Amino acid replacements in a minibinder against Clostridium lysozyme

The target is a lysozyme from Clostridium.

Target sequence: MKGIDVSNNNGNINFEKVKNDGVECCYIKATEGTTFKDGYLYTNYCNAKQNGLKVGFYHFLVGTSSPETQAHNFYNAIKDKSIDLIPMLDIEVNFDGLVDYVERFINRFKELSNMQIGIYTYTGFLSNLKGKFTEYLLWEANYNDKPWNLPSNSYTLVGHQYTEKGKVDGITGVCDVNEFNDGILLTSTKGEWIQDDTGYWYKHSDGSYVKCDWEKIDGEWYYFDYKGYRVTGWLHLTSNNQDYYFYSDGKMAHDCELWGTYKFDSNGVATKI

Starting binder sequence: MDEILKEMFDQLKRLIENVEEAIEDWREGEMTNEEFADFLRQQMANIRLVIEFIVDRIEELEKQ

Co-folded model of the target and the binder:
């Protein structure tokens, strides 16, 4: 499957155009080190999910701060989001104790999240891992423009970042382009609707829930506000400049006309008749 | 009261309450400045839309 990976460096992205250009999934920079949170994390996440991309997240590992604290930073940034792809640890900075840092990060992240995690690095960096971590899935960068054409190694390959100079409709300038296989997909179970004094929210079996995002539940689309409650009524999304309507049970209106005034297409986009 | 109008007023009330809640979250450090600014841009656009639709519905009911 064709995928991109993005950060604040890509600016504002039109994810509808990205999807229509054949992109199926997106890895989003969440965090770096102990305190940095990518300023576009929320915006990129909400917009990618809304436009039907499968979403994953990555953390940039640094050697200047505790790996356990970095794992907390990463987990805290993604724990409230609907995650489709295996989280990734971006390992491209070499320093004394790198192998120890990677091991400690992964162990702490697995304790916190009870999730799988994979690793990202580039071909020339692999020797710095000293033959370790071959039990983890690898997303490998090698800018040869030939997907899956990589030197043999001992890792289970799930992705190839084959260019950093890709042109993708909806992204200004160049971006990273990848080919992934189904090994990056997380398996999730169904959740349940929970009502409290504020409204309805959808709790996944792992305790996570969606905020500021779309989710398809039992064949119907829902949108969740910044606190994780399903939206009812009208919604304007500034990211795509489109209007939507949600019934009192939270279902998105689509393929219909309402009040003799509004038409809703198959994507739920409202236009005035 | 018209049921469509009642739903829109209920929604408008909730949208305003969300602004108040977000101000407190931001003051308490649960939102960064960038997150809060993005929330406000999105929320104000939605409030404007709902108000426009309320006005449209009132005018339509006057024609009945």
């Amino acid at each position: 499957m064709k995928g991109i990976d993005v950060s604040n460096n890509n600016g504002n992205i039109n994810f509808e155009k990205v999807k229509n250009d054949g992109v199926e999934c997106c890895y989003i920079k969440a965090t770096e080190g102990t305190t940095f949170k990518d300023g576009y994390l929320y915006t990129n996440y909400c917009n990618a999910k809304q436009n039907g991309l499968k979403v994953g997240f990555y953390h940039f590992l640094v050697g200047t701060s505790s790996p356990e604290t970095q794992a907390h930073n990463f987990y805290n940034a993604i724990k409230d989001k609907s995650i489709d792809l295996i989280p990734m640890l971006d390992i491209e900075v070499n320093f004394d104790g790198l192998v120890d840092y990677v091991e400690r990060f992964i162990n702490r992240f697995k304790e916190l999240s009870n999730m799988q995690i994979g690793i990202y690095t580039y071909t020339g960096f692999l020797s710095n891992l000293k033959g370790k971590f071959t039990e983890y899935l690898l997303w490998e960068a090698n800018y040869n423009d030939k997907p899956w054409n990589l030197p043999s190694n001992s890792y289970t390959l799930v992705g190839h970042q084959y260019t950093e100079k890709g042109k993708v409709d909806g992204i200004t300038g160049v971006c990273d382009v990848n080919e992934f296989n189904d090994g990056i997909l997380l398996t999730s179970t169904k959740g349940e609707w929970i009502q409290d004094d504020t409204g309805y929210w959808y709790k996944h079996s792992d305790g996570s829930y969606v905020k500021c995002d779309w989710e398809k539940i039992d064949g119907e689309w829902y949108y969740f506000d910044y606190k994780g409650y399903r939206v009812t009524g009208w919604l304007h999304l500034t990211s795509n400049n489109q209007d939507y309507y949600f019934y009192s049970d939270g279902k998105m209106a689509h393929d219909c006309e309402l009040w003799g005034t509004y038409k809703f297409d198959s994507n739920g986009v409202a236009t005035k008749i | 009261m018209d049921e469509i109008l009642k739903e829109m007023f209920d929604q408008l009330k909730r949208l305003i309450e969300n602004v108040e809640e977000a101000i407190e979250d931001w003051r308490e450090g649960e939102m960064t400045n960038e997150e809060f600014a993005d929330f406000l841009r999105q929320q104000m656009a939605n409030i404007r839309l709902v108000i426009e639709f309320i006005v449209d519905r009132i005018e339509e009911l006057e024609k009945q």

All structures and effects described here are computed predictions, untested by experiment.

The first mutant combines p.Gln11Tyr and p.Gln42Met. Binder Gln11, in helix 1, hydrogen-bonds to the backbone of target Thr232 and Trp234, and Gln42, in helix 2, to that of target His236 and Thr238. In the model, the pair seems highly unfavorable to binding. No reliable bound arrangement emerges, perhaps because neither new side chain can reproduce the amide's bonds. The starting design remains the parent sequence.

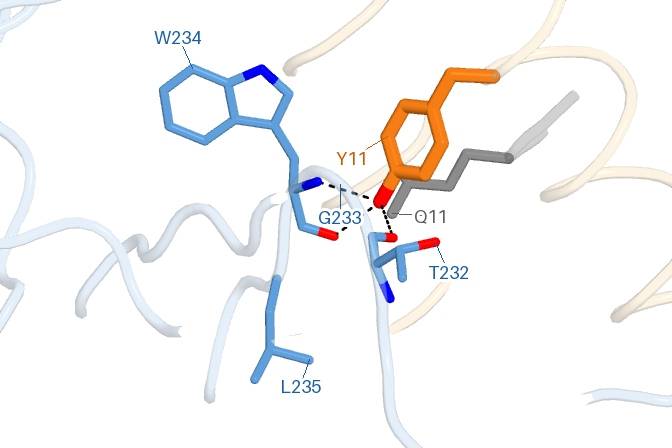
Binder p.Gln11Tyr, with the old side chain in gray, the new in orange, and target Thr232, Gly233, Trp234 and Leu235 in blue. These views use one predicted model apiece and draw its polar contacts as dashes; the text counts only contacts that most of the models share.

The next mutant pairs p.Gln11Ser, at the same backbone-bonding position, with p.Asn18Val, where asparagine rests against target Tyr226. It is expected to bind less avidly than the parent sequence and is dropped. Val18 keeps the tyrosine contact, but Ser11 only grazes target Gly233 and Trp234. Serine is probably too short to reach the backbone.

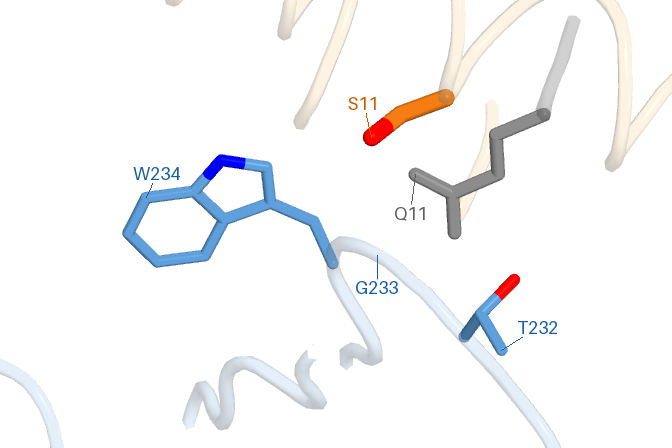
Binder p.Gln11Ser beside target Thr232, Gly233 and Trp234.

The replacement p.Asn18Gln lengthens the amide lying against target Tyr226. When it is tried, predicted binding rises sharply. Gln18 hydrogen-bonds to target Asp225, which the extra methylene group presumably brings within reach, and binder Glu60 gains a bond to target Thr261. This mutant becomes the parent sequence.

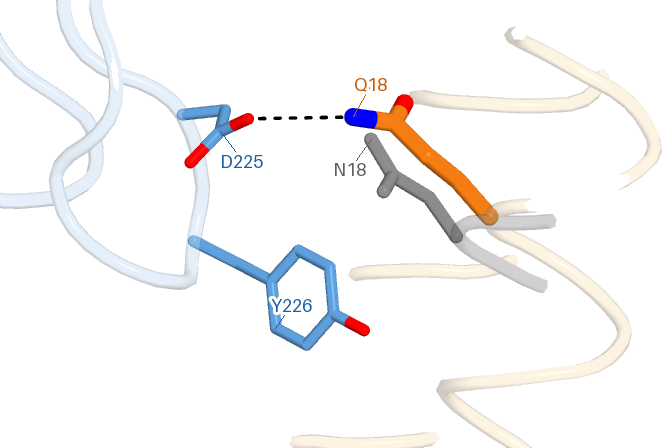
Binder p.Asn18Gln beside target Asp225 and Tyr226.

In helix 2, p.Glu60Gln removes the charge from the residue now bonded to target Thr261. The predicted effect is unfavorable, so Glu60 stays. Gln60 hardly meets the threonine, suggesting that a neutral amide holds this hydrogen bond less well than a charged group.

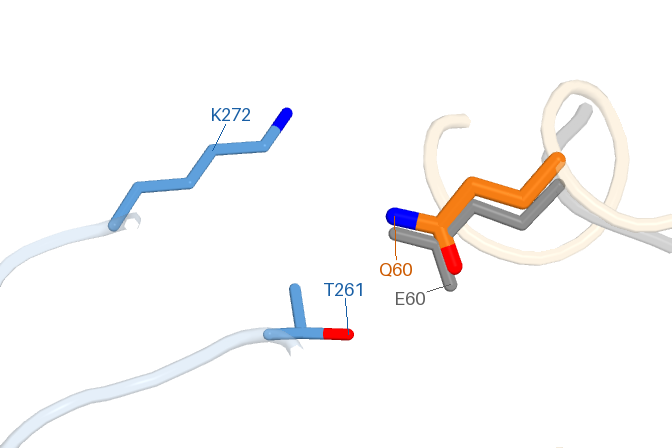
Binder p.Glu60Gln with target Thr261 and Lys272.

Next come p.Ala22Arg and p.Asn46Ile. Ala22 lies against target Tyr226, while Asn46 bonds to the backbone of target Trp234 and His236. The main point is that the pair greatly weakens the modelled interaction, and it is discarded. The binder shifts, Ile46 offers only nonpolar contact, and Arg22 bonds to target Tyr226 but approaches the target's positive Lys227. Lost backbone bonds and charge repulsion may both contribute.

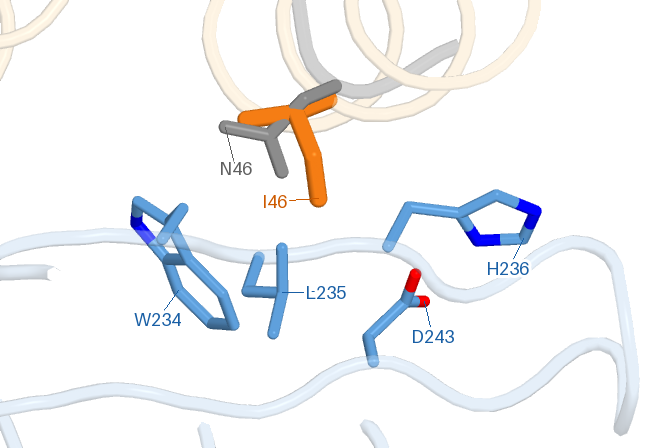
Binder p.Asn46Ile near target Trp234, Leu235 and His236, with the old binder overlaid on the new pose.

Another mutant alters the same asparagine by p.Asn46Thr and adds p.Glu52Lys, at a position without stable target contact. The combination seems favorable to predicted binding, and both replacements enter the parent sequence. Thr46 bonds to the backbone of target His236, and binder Ala45 settles against that histidine, although Gln18 and Glu60 lose their hydrogen bonds. Lys52 finds no steady partner. Threonine may allow a closer fit while retaining a polar group, but neither replacement can be credited alone.

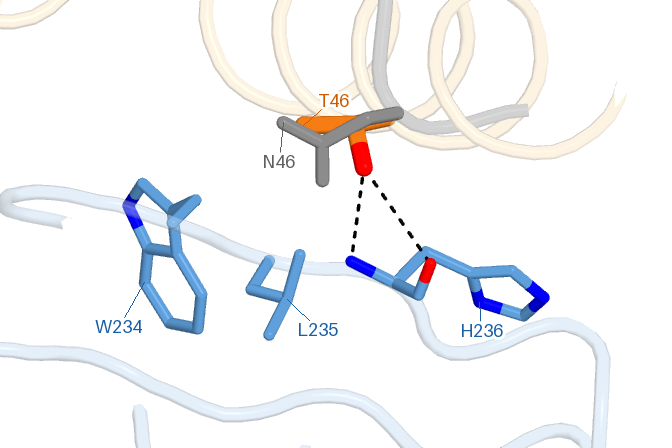
Binder p.Asn46Thr beside target Trp234, Leu235 and His236.

In helix 1, p.Ala22Leu and p.Asp25Met change an alanine that now brushes target Tyr226 and an aspartate that bonds to it and forms a salt bridge with target Lys227. The mutant is expected to bind much as the parent sequence does, and is not kept. Leu22 lies against the tyrosine and Met25 against the lysine, so nonpolar contact may offset the lost polar bonds.

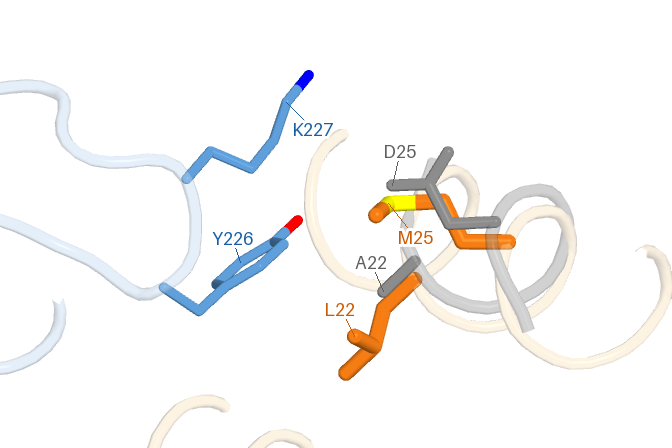
Binder p.Ala22Leu and p.Asp25Met with target Tyr226 and Lys227.

The replacement p.Glu62Ala trims a residue near the end of helix 2 that has no lasting target contact. With it, computed binding holds steady, and the parent sequence stands. Alanine makes no contact either, which likely explains the indifference.

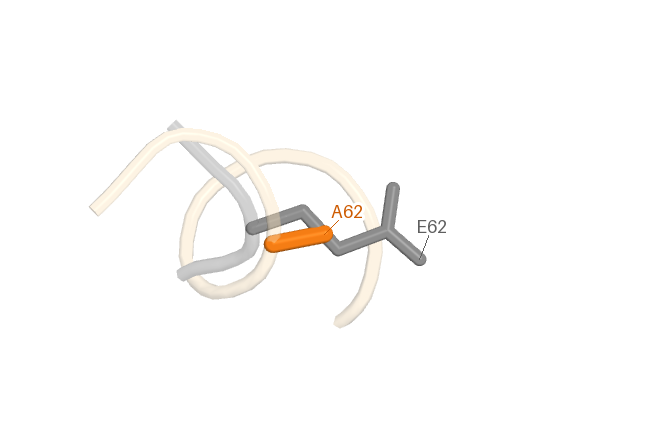
Binder p.Glu62Ala, with no target residue near enough to draw.

With p.Asp25Gln, a neutral amide replaces the aspartate bonded to target Tyr226 and Lys227. The prediction is no appreciable effect, and Asp25 stays. Gln25 only skims both residues, which suggests that the salt bridge adds little net stability.

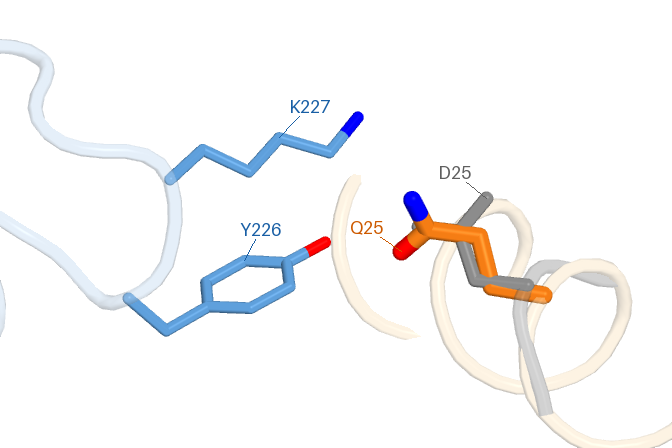
Binder p.Asp25Gln near target Tyr226 and Lys227, with the old binder overlaid on the new pose.

The following mutant carries p.Gln11Glu and p.Gln18Gly. Gln11 bonds to the backbone of target Thr232 and Trp234, whereas Gln18 now only brushes target Asp225 and Tyr226. The thing to note is that the pair leaves the predicted interaction about the same, and it is not retained. Glu11, similar in length to glutamine, keeps the backbone bond to target Trp234. Gly18 has no stable contact, but in this parent sequence there was probably little to lose.

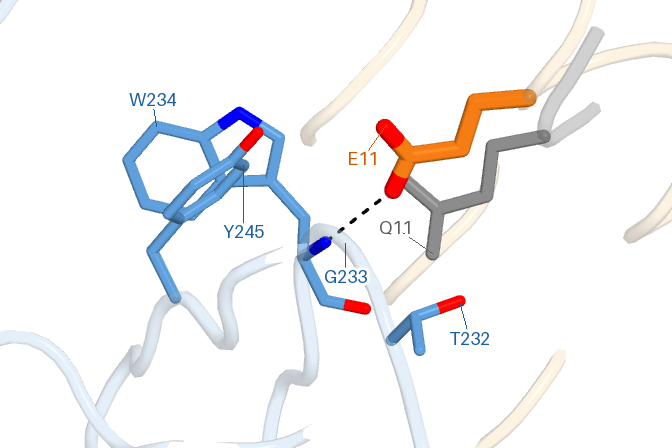
Binder p.Gln11Glu with target Thr232, Gly233, Trp234 and Tyr245.

The replacement p.Glu60Arg reverses the charge of a residue now in slight contact with target Thr261 and Lys272. It seems inconsequential for modelled binding and is left out. Arg60 hydrogen-bonds to the threonine, so either charge can apparently serve, though the contacts do not explain why the bond brings no gain.

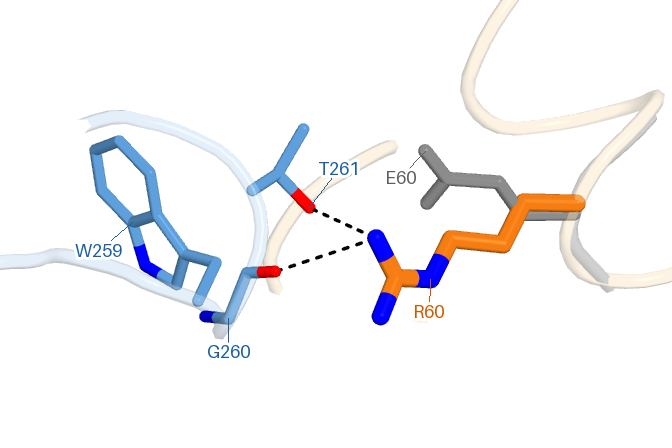
Binder p.Glu60Arg near target Trp259, Gly260 and Thr261, with the old binder overlaid on the new pose.

In helix 1, p.Met8Val shortens a side chain that grazes target Trp234. By prediction, this mutant should bind about as well as the parent sequence, which is retained. Val8 loses the marginal contact, while binder Val50 and Phe53 gain contacts with target Trp234 and Trp259 respectively, possibly in compensation.

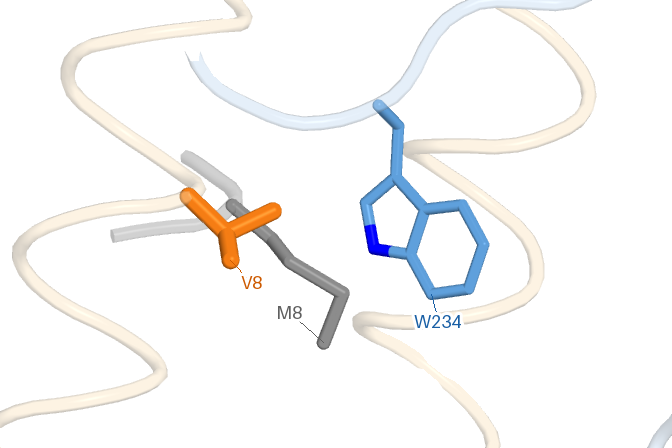
Binder p.Met8Val beside target Trp234.

Next are p.Leu49Phe and p.Asp56Ser. Leu49 sits against target Trp234, His236 and Asp243, and Asp56 forms a salt bridge with target Lys272. When the pair is tried, predicted binding stays level, and neither is adopted. Phe49 trades target His236 for Tyr262, and Ser56 scarcely reaches the lysine. Either the salt bridge matters little or new contacts make up for it.

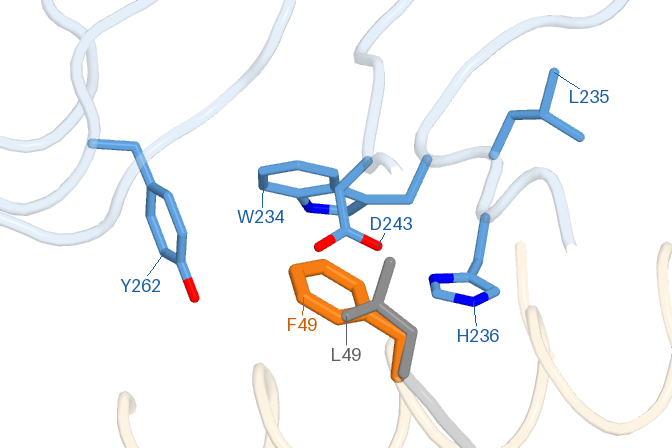
Binder p.Leu49Phe among target Trp234, His236, Asp243 and Tyr262.

The replacements p.Met8Leu and p.Phe53Ile alter the methionine that grazes target Trp234 and a ring that rests on target Trp234 and Tyr262. The computed effect is favorable, and both join the parent sequence. Leu8 and Ile53 keep the same partners, so the contacts offer no clear explanation. Isoleucine may fit the aromatic surface better, but its contribution cannot be separated from that of leucine.

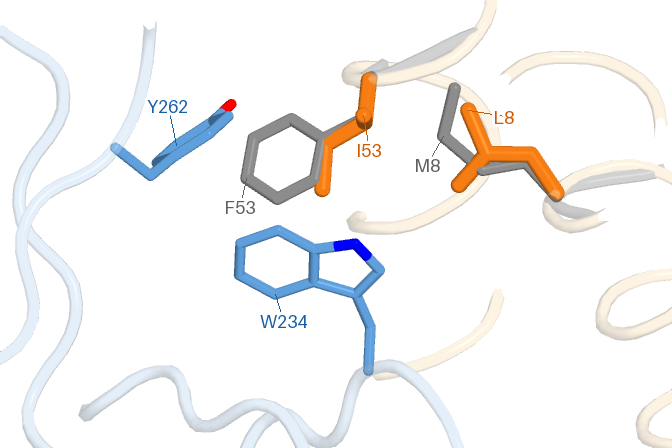
Binder p.Met8Leu and p.Phe53Ile near target Trp234 and Tyr262, with the old binder overlaid on the new pose.

In p.Glu7Gln with p.Asp25Ile, helix 1 gives up an acid lightly touching target Tyr245 and another bonded to target Tyr226 and Lys227. The point here is that the predicted interaction is essentially unchanged, as is the parent sequence. Gln7 keeps its light contact and Ile25 merely brushes target Tyr226, again suggesting that the bonds of Asp25 are dispensable.

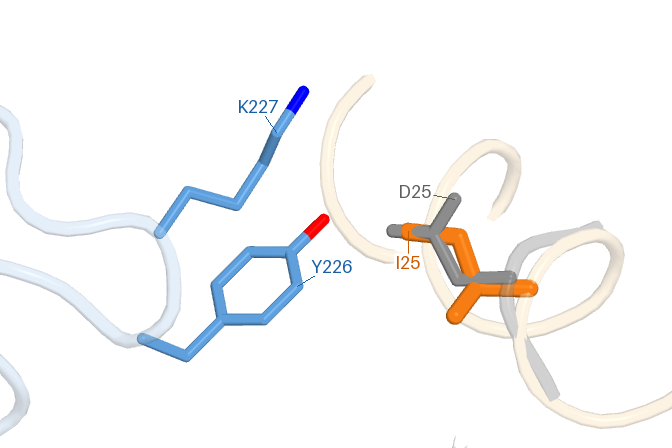
Binder p.Asp25Ile beside target Tyr226 and Lys227.

The conservative replacements p.Trp26Tyr and p.Glu35Asp affect residues without persistent target contacts. They seem to make no difference to predicted binding and are not carried forward. Neither new residue engages the target. Binder Gln11 loses its bond to target Thr232, apparently at little cost.

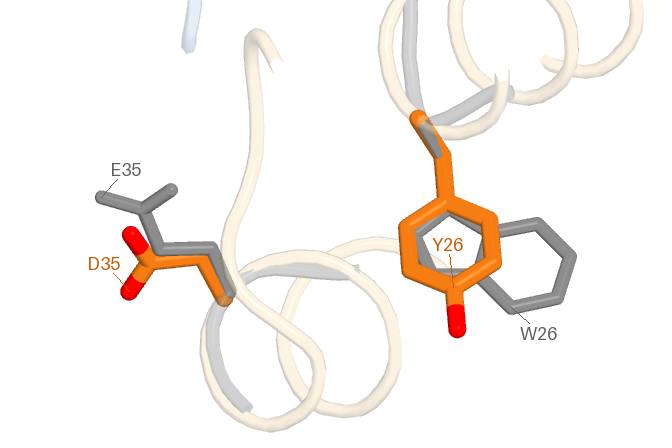
Binder p.Trp26Tyr and p.Glu35Asp, with the old binder overlaid on the new pose and no target residue near enough to draw.

With p.Ala22Ser and p.Ile53Gln, polar groups replace the alanine against target Tyr226 and the isoleucine against target Trp234 and Tyr262. The mutant is predicted to bind less avidly than the parent sequence and is set aside. Ser22 stays on its tyrosine and adds a backbone hydrogen bond, while Gln53 bonds to target Trp234 but leaves Tyr262. The new bonds probably fail to repay the lost hydrophobic contact.

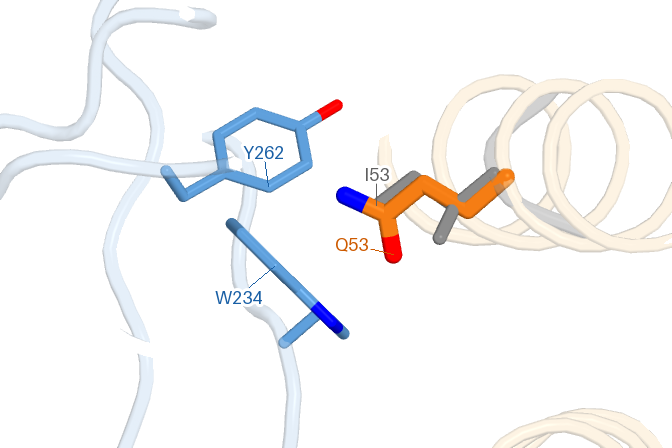
Binder p.Ile53Gln beside target Trp234 and Tyr262.

The pair p.Met31Tyr and p.Leu49Tyr changes a loop methionine lying on target Tyr226 and the leucine against target Trp234, His236 and Asp243. With these in place, modelled binding drops, and neither is kept. Both tyrosines retain those partners and Tyr49 bonds to target Asp243, but binder Asp25 loses its bond to target Tyr226, and Ala45 its contact with target His236. The larger side chains may displace their neighbors.

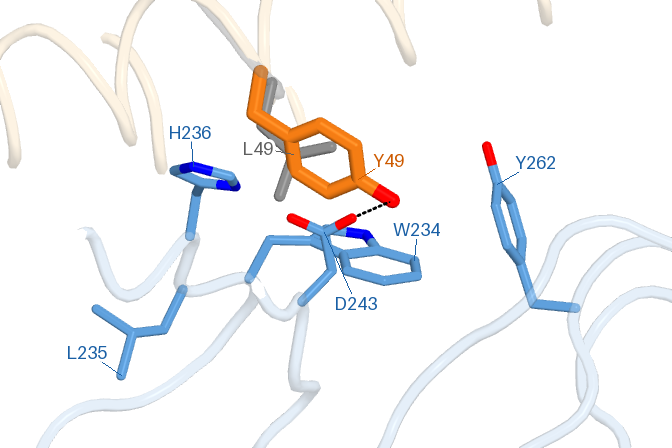
Binder p.Leu49Tyr among target Trp234, His236, Asp243 and Tyr262.

The best design of the series carries p.Met8Leu, p.Asn18Gln, p.Asn46Thr, p.Glu52Lys and p.Phe53Ile, and is predicted to bind far better than the starting design.

Final binder sequence: MDEILKELFDQLKRLIEQVEEAIEDWREGEMTNEEFADFLRQQMATIRLVIKIIVDRIEELEKQ

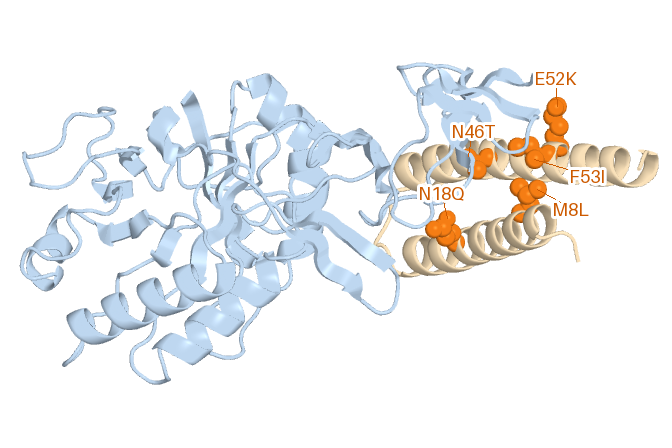
The final complex, with the target in pale blue, the binder in pale orange, and side chains that differ from the start as orange spheres.

Against this target, the predictions favor polar side chains that reach the backbone from target Thr232 to Thr238: glutamine at binder positions 11 and 42, with glutamate tolerated at 11, and threonine at 46. Beside these, they favor hydrophobic residues such as Leu49 and Ile53 over target Trp234, His236 and Tyr262. Glutamine at binder position 18, able to reach target Asp225, gives the only gain traced to a single replacement, although its value appears to depend on the surrounding sequence. Alanine or leucine at position 22 suits target Tyr226, while positions 25 and 62 are permissive.

The predictions disfavor mutants that give up the backbone bonds at binder positions 11, 42 or 46, bring a positive charge near target Lys227, make position 53 polar, or place tyrosines at 31 and 49. Each of these cautions rests on paired replacements, so the share of any one residue remains an inference.